User: The target is a putative bacterial endonuclease: MTEYQTYIVRCADGTLYTGIARDVTKRLAVHNAGDGAKYTRARRPVVLVWQSDVTDERTARRTEWYIKRLSRREKDALIDGDARVRAKIDAWLAARP
The starting antibody Fv is: VH: EVQLVQSGAEVKKPGASVKVSCKASGYSSTLANMHWVRQAPGQGLEWIGGIFNSRLKIFYRRKFQGRVTMTADTSTSTVYMELSSLRSEDTAVYYCARYRFSSEGKTVYWGQGTLVTVSS VL: DVQVTQSPSSLSASVGDRVTITCRSSQSIPQNYPYGGLSWYLHKPGKAPQLLIYEASRRASGVPDRFSGSGSGTDFTLTISSLQPEDFATYYCQQLNKKSSTFGQGTKVEIK

Modelled complex:
Amino acid sequence: MTEYQTYIVRCADGTLYTGIARDVTKRLAVHNAGDGAKYTRARRPVVLVWQSDVTDERTARRTEWYIKRLSRREKDALIDGDARVRAKIDAWLAARP
Amino acid sequence: EVQLVQSGAEVKKPGASVKVSCKASGYSSTLANMHWVRQAPGQGLEWIGGIFNSRLKIFYRRKFQGRVTMTADTSTSTVYMELSSLRSEDTAVYYCARYRFSSEGKTVYWGQGTLVTVSS
Amino acid sequence: DVQVTQSPSSLSASVGDRVTITCRSSQSIPQNYPYGGLSWYLHKPGKAPQLLIYEASRRASGVPDRFSGSGSGTDFTLTISSLQPEDFATYYCQQLNKKSSTFGQGTKVEIK
């Protein structure tokens, strides 16, 4: 089922947090209410700064895993629409069907 | 840090075409989110078209569809806009703009503008 | 195409006044950072437009907190809580979605 998105938020301390959700808007509200992840609870408010196209859960989780390993510079390039970072994600996903 | 430098002013006759360039330089040279906007004398801002994502997908405002062509040269970080079948009402200053997105928010960079004058 | 209409077309105000400008869209505008949403710009003759608000309510870097944006769906508002001398300008709202953009016709804010 293609119901998931990978997303990135910026936390109050300037750090970035990556997750997946079926409804990113609802998930952001959960984070800001303090009912989300332990990491974001201590660093509220959080602001959405990137989200993927809708995919199945497996693809969203694999995308999340890869994004978590990117440098801050690479994450900012991804947010800005850099084709090279997106191509790296696509190649990694294709290599691990 | 992003700079957008446009080609110089043009004077054209009705029915001709004009091709305006916009060269991006600075921190990021991606052409994603490069857009063209014009302002005719005494008028507001009017969007013409733009490059919308990292795959460089291009869309135009419907009123310009069929008369405008945008192209991108990633090797030179340059976007072009060509407008054909020019009329006097196409007289305007043409701007390129680049929306930069980061974890810190959105910034918009503007070129210096290119005056295109269409007169008989 | 998405149509976007601003109100009023012009207004006169004094320094210190609270100013409200509205923007209405023919279609709902989701706030999908970084891909799209509703933005507000300040524009003075001879200068590039200045981004004030993006994603309906997020203030751009360096923009004073007297500027605020609100709204969702089709109805949006820019508020200047206490007008300053440098705020006399023309204001535009802009919608951006995945394949189009539209500017409002502008609102000129003049000194009374």

Reply: All structures and outcomes here are computed predictions, untested by experiment.

User: Numbering each chain sequentially, round one swaps heavy arginine 98 to glutamine. What happens?

Reply: The starting design has no reliable placement on the target, so Arg98, in CDR-H3, has no contacts to name. The swap scores below the start. The variant is just as uncertainly placed, leaving the drop unexplained.

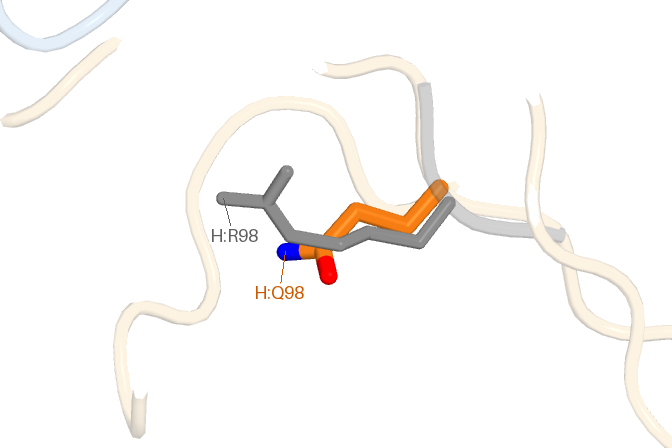
Heavy arginine 98 to glutamine, with the old side chain gray and the new orange; target residues, blue in other close-ups, are too distant to appear. Throughout, dashed lines are the polar contacts of just the one model drawn; only those that persist from model to model count as bonds in the text.

User: What about heavy glutamate 104 to arginine?

Reply: Glu104, also in CDR-H3, has no dependable partner. This variant scores below the start too. The charge is reversed, but without a settled binding position I cannot tie the result to any target residue.

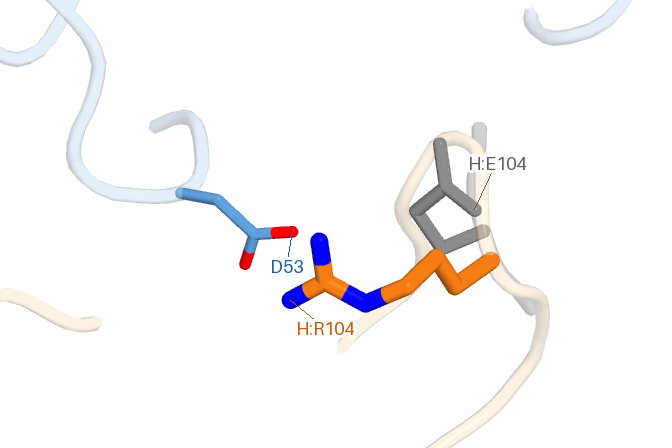
Heavy glutamate 104 to arginine, with target Asp53.

User: And heavy phenylalanine 101 to lysine?

Reply: What Phe101 touches from the same loop is unknown. Trading its ring for a flexible, charged side chain scores below the start, and no trustworthy interface emerges to show why.

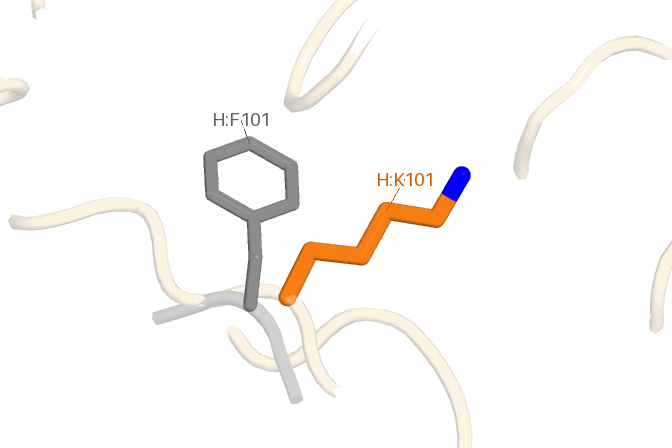
Heavy phenylalanine 101 to lysine, with no target residue near enough to draw.

User: Round four pairs heavy tyrosine 99 to phenylalanine with heavy serine 102 to aspartate. How does it fare?

Reply: Neither CDR-H3 residue has established contacts. The pair scores below the start, which remains the current lead. Placement is still uncertain, and the two effects cannot be separated.

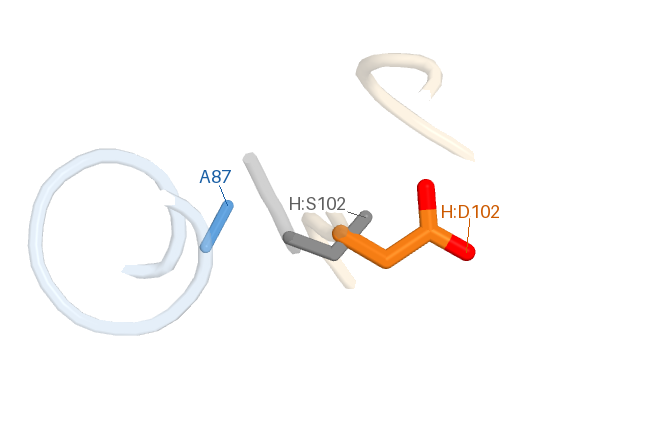
Heavy serine 102 to aspartate, with target Ala87.

User: What does light asparagine 32 to phenylalanine do?

Reply: Light Asn32 sits in CDR-L1, likewise without a known partner. The swap scores above the start and becomes the current lead. The new ring rests against Leu28 on a target helix, suggesting that a hydrophobic side chain gives the loop a foothold that the small polar amide does not.

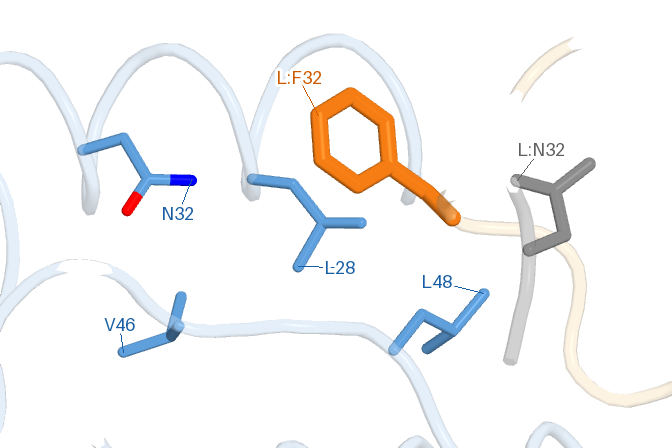
Light asparagine 32 to phenylalanine, with target Leu28, Asn32, Val46 and Leu48.

User: Round six swaps light proline 34 to isoleucine. What follows?

Reply: Pro34, in the same loop, lies against target strand residues Leu48, Val49, Trp50 and Gln51. Isoleucine scores far above the current lead and is carried forward. It packs against target Val49 and forms a backbone-to-backbone hydrogen bond with Leu48. Light Phe32 also gains a backbone bond to that leucine, plus packing against target Pro45 and Val47.

Proline has no backbone NH to donate and restricts a loop's shape. Replacing it probably lets CDR-L1 pair with the edge of the target strand.

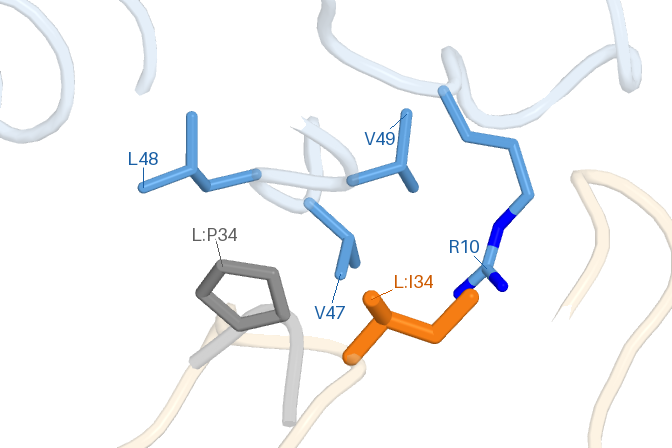
Light proline 34 to isoleucine, with target Arg10, Val47, Leu48 and Val49.

User: How about its neighbor, light tyrosine 35 to leucine?

Reply: Tyr35 nestles against target Val49 and Ile79 and hydrogen-bonds to the backbone of both. With leucine, the design scores below the current lead. Leu35 only grazes those residues, and a new salt bridge between heavy Arg55 and target Asp90 does not make up the difference. Leucine is hydrophobic, but lacks tyrosine's reach and hydroxyl, which likely explains the loss.

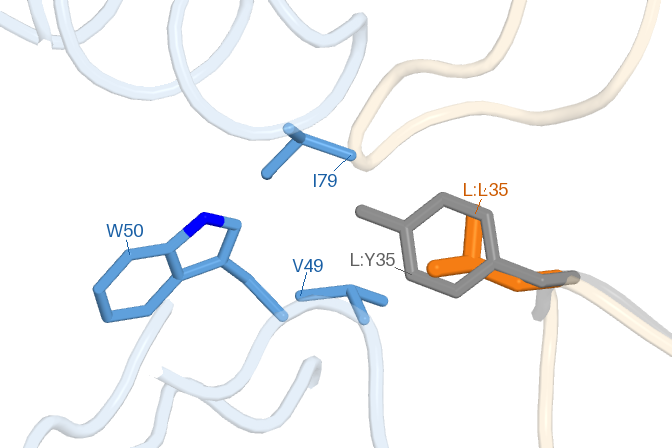
Light tyrosine 35 to leucine, with target Val49, Trp50 and Ile79.

User: Round eight combines heavy tyrosine 27 to arginine and heavy lysine 106 to isoleucine. What is the result?

Reply: Neither Tyr27 in CDR-H1 nor Lys106 in CDR-H3 touches the target consistently. Together the swaps score above the current lead, and both are kept. Ile106 still has no regular partner, while Arg27 sits near target Arg73, a like-charge pairing that would ordinarily repel. The contacts do not explain the gain, and neither swap can take the credit alone.

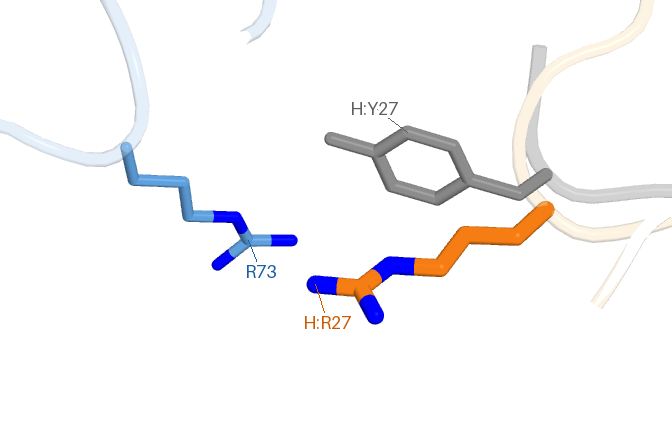
Heavy tyrosine 27 to arginine, with target Arg73.

User: What happens with heavy alanine 32 to leucine?

Reply: Ala32, in CDR-H1, just brushes target Asp80. Leucine scores about level with the current lead and is not adopted. It packs against target Gly81, but heavy Ser54 loses its own contact there, so one contact may simply replace another. Heavy Arg27 also leaves the vicinity of target Arg73.

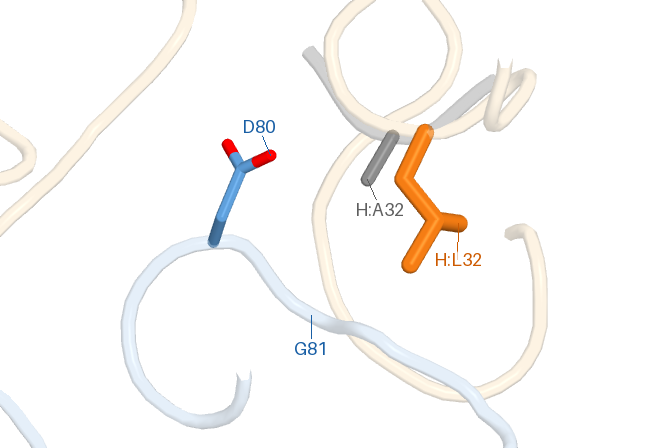
Heavy alanine 32 to leucine, with target Asp80 and Gly81.

User: And heavy alanine 32 to lysine?

Reply: The comparison is again with alanine and its faint touch on target Asp80. Lysine scores far below the current lead. It presses against target Asp80 and Gly81 without forming a salt bridge. Since bulky leucine is tolerated, the cost may come from confining a charge that finds no proper partner.

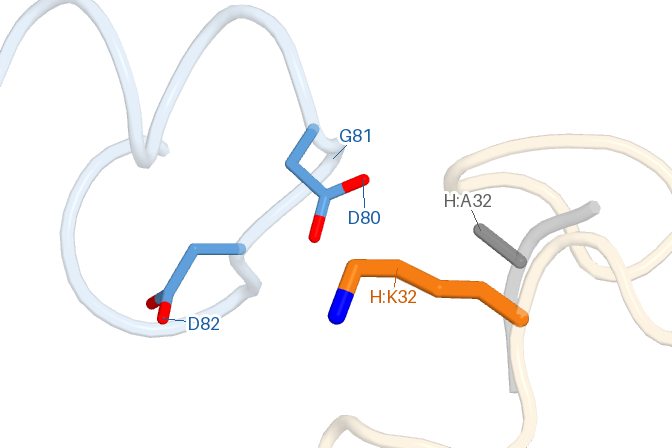
Heavy alanine 32 to lysine, with target Asp80, Gly81 and Asp82.

User: Round eleven joins heavy alanine 32 to asparagine with heavy arginine 98 to tyrosine. How does that compare?

Reply: Ala32 hardly reaches target Asp80, whereas Arg98 now forms a salt bridge with it. The combination scores below the current lead. Asn32 lies against target Gly81, and Tyr98 both contacts and hydrogen-bonds to Asp80. A neutral hydrogen bond is plausibly a poor substitute for the charge pair, although the asparagine may contribute too.

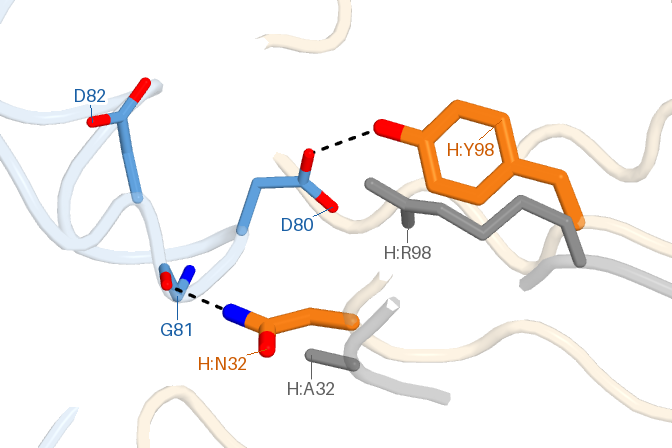
Heavy alanine 32 to asparagine and heavy arginine 98 to tyrosine, with target Asp80, Gly81 and Asp82.

User: What about light phenylalanine 32 to isoleucine?

Reply: Phe32 rests against target Pro45 and Val47 while its backbone bonds to that of Leu48. This swap scores below the current lead. Isoleucine preserves the backbone bond but loses both packing contacts, so the broad ring seems to cover a surface that the shorter, branched side chain misses.

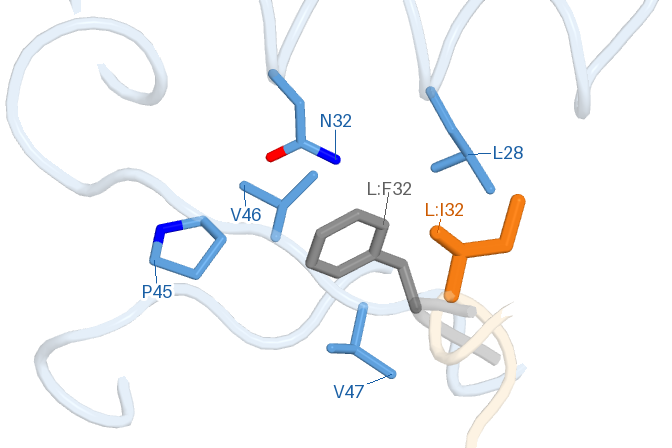
Light phenylalanine 32 to isoleucine, with target Leu28, Asn32, Pro45, Val46 and Val47.

User: Round thirteen brings heavy glutamate 104 to aspartate and light tyrosine 35 to proline. What comes of it?

Reply: Glu104 skims target Arg72, and Tyr35 has its packing and hydrogen bonds with target Val49 and Ile79. The variant scores far below the current lead. Asp104 gains a salt bridge to target Arg72 but also approaches the negative Asp76. Pro35 holds no lasting contact, light Phe32 loses target Pro45, and heavy Arg27 no longer neighbors target Arg73. Removing the tyrosine and constraining the loop is a likely cause, though this round does not isolate it.

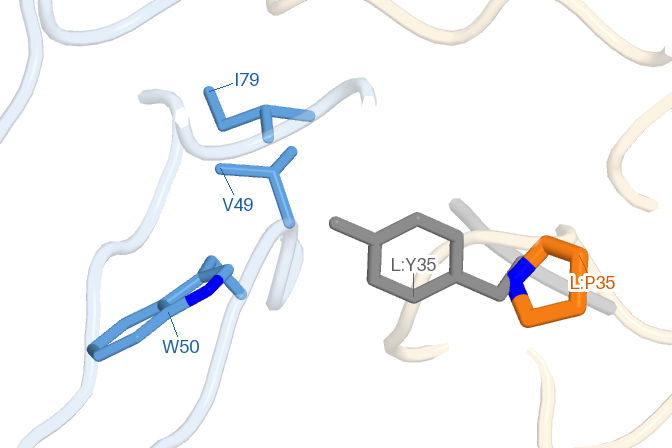
Light tyrosine 35 to proline, with target Val49, Trp50 and Ile79.

User: How does heavy threonine 30 to asparagine do?

Reply: Thr30, in CDR-H1, hydrogen-bonds to the backbone of target Gly81. The two versions score roughly alike, so threonine stays. Asn30 lacks that bond and makes only glancing contact with target Asp80, Gly81 and Asp82, which suggests the bond contributes little.

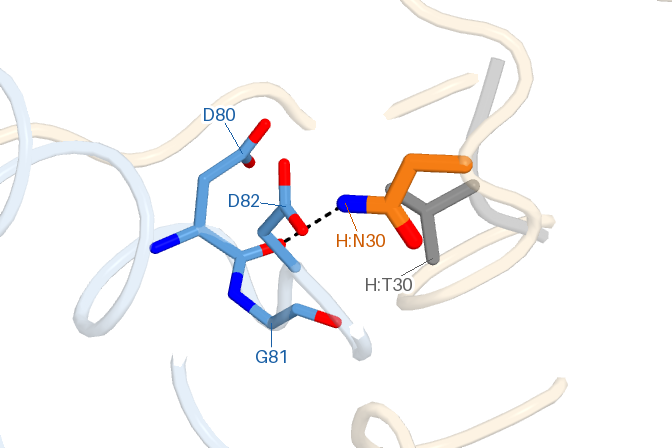
Heavy threonine 30 to asparagine, with target Asp80, Gly81 and Asp82.

User: And light isoleucine 34 to alanine?

Reply: Ile34 supplies a backbone bond to target Leu48 and packing against Val49. Alanine scores below the current lead. It keeps both interactions, but light Tyr35 loses its bond and packing with target Ile79. New contacts link light Phe32 to target Asn32, light Tyr33 to target Thr25 and heavy Arg55 to target Asp90, while heavy Arg27 parts from target Arg73. This rearrangement suggests that isoleucine helps position the loop and its tyrosine.

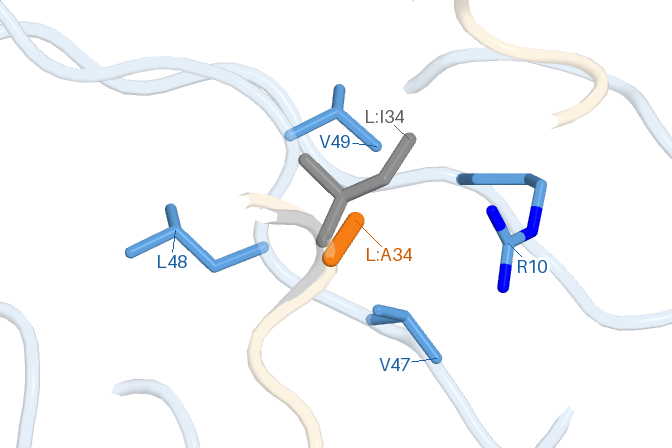
Light isoleucine 34 to alanine, with target Arg10, Val47, Leu48 and Val49.

User: What if light phenylalanine 32 to leucine accompanies light tyrosine 35 to leucine?

Reply: Phe32 engages target Pro45, Val47 and Leu48, and Tyr35 spans target Val49 and Ile79. The double swap scores far below the current lead. Leu32 loses the backbone bond and merely brushes target Leu28, Val47 and Leu48, while Leu35 settles against target Gln51. Replacing either ring alone is costly in earlier rounds, so the losses probably compound.

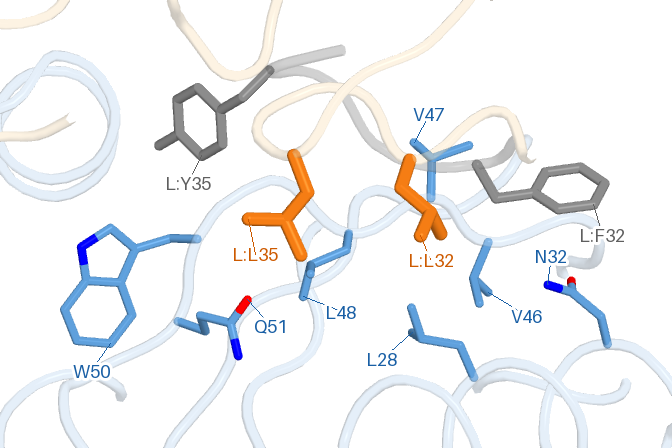
Light phenylalanine 32 to leucine and light tyrosine 35 to leucine, with target residues including Leu28, Val47, Leu48 and Gln51.

User: Round seventeen pairs light isoleucine 34 to methionine with light glutamate 55 to aspartate. Where does it land?

Reply: Ile34 contacts target Leu48 and Val49, and Glu55, in CDR-L2, forms a salt bridge with target Arg10. The pair scores below the current lead. Met34 retains isoleucine's contacts, but Asp55 loses the bridge and only grazes target Val47. Heavy Phe101 gains packing against target Ile79, and heavy Arg27 moves away from target Arg73. Aspartate, one carbon shorter, may be unable to reach target Arg10, though methionine could share the blame.

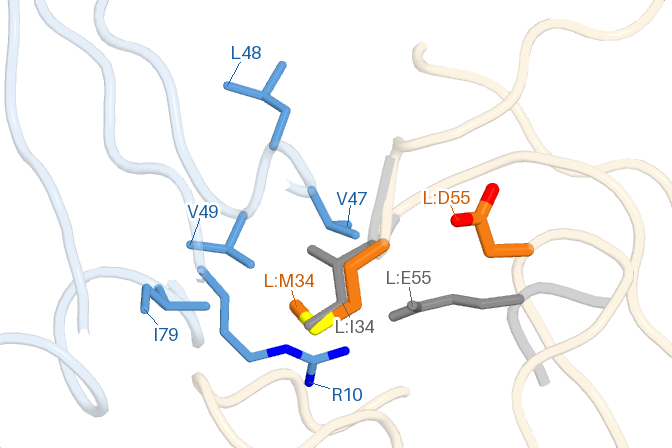
Light isoleucine 34 to methionine and light glutamate 55 to aspartate, with target Arg10, Val47, Leu48, Val49 and Ile79.

User: Which design is best overall?

Reply: The lead from round eight, which scores far above the start and has a confidently predicted interface. It carries light asparagine 32 to phenylalanine, light proline 34 to isoleucine, heavy tyrosine 27 to arginine and heavy lysine 106 to isoleucine.

Its sequence is: VH: EVQLVQSGAEVKKPGASVKVSCKASGRSSTLANMHWVRQAPGQGLEWIGGIFNSRLKIFYRRKFQGRVTMTADTSTSTVYMELSSLRSEDTAVYYCARYRFSSEGITVYWGQGTLVTVSS VL: DVQVTQSPSSLSASVGDRVTITCRSSQSIPQFYIYGGLSWYLHKPGKAPQLLIYEASRRASGVPDRFSGSGSGTDFTLTISSLQPEDFATYYCQQLNKKSSTFGQGTKVEIK

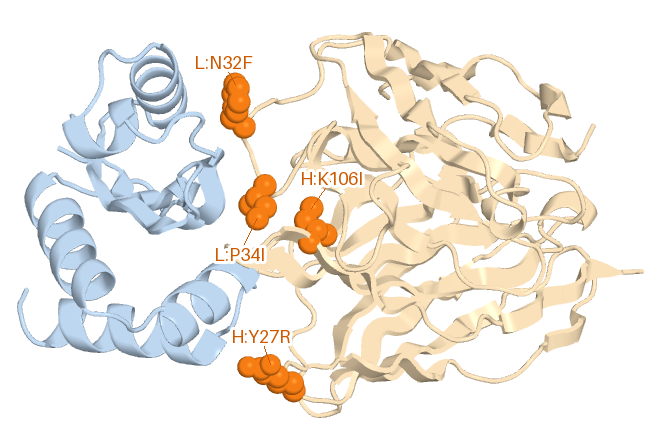
The whole final complex, with the target pale blue, the binder pale orange and the side chains that differ from the start as orange spheres.

User: What does this target want from a binder?

Reply: The predictions favor a CDR-L1 that pairs its backbone with target Leu48 and covers the surrounding hydrophobic surface. That means an aromatic ring at light 32 against target Pro45 and Val47, a substantial hydrophobic residue with a backbone NH at light 34, such as isoleucine, and tyrosine at light 35 bridging target Val49 and Ile79.

Polar contacts complete the modelled interface. Light Glu55 pairs with target Arg10 and heavy Arg98 with target Asp80. Both long, charged side chains look worth keeping, although the evidence for those bridges comes from paired swaps. Heavy Arg55 also pairs with target Asp53, and heavy Ser103 hydrogen-bonds to target Arg72 and Asp76, but no round varies either.

The predictions tolerate asparagine at heavy 30 and leucine at heavy 32. They disfavor lysine at heavy 32, proline or alanine at light 34, and aliphatic replacements for the rings at light 32 and 35.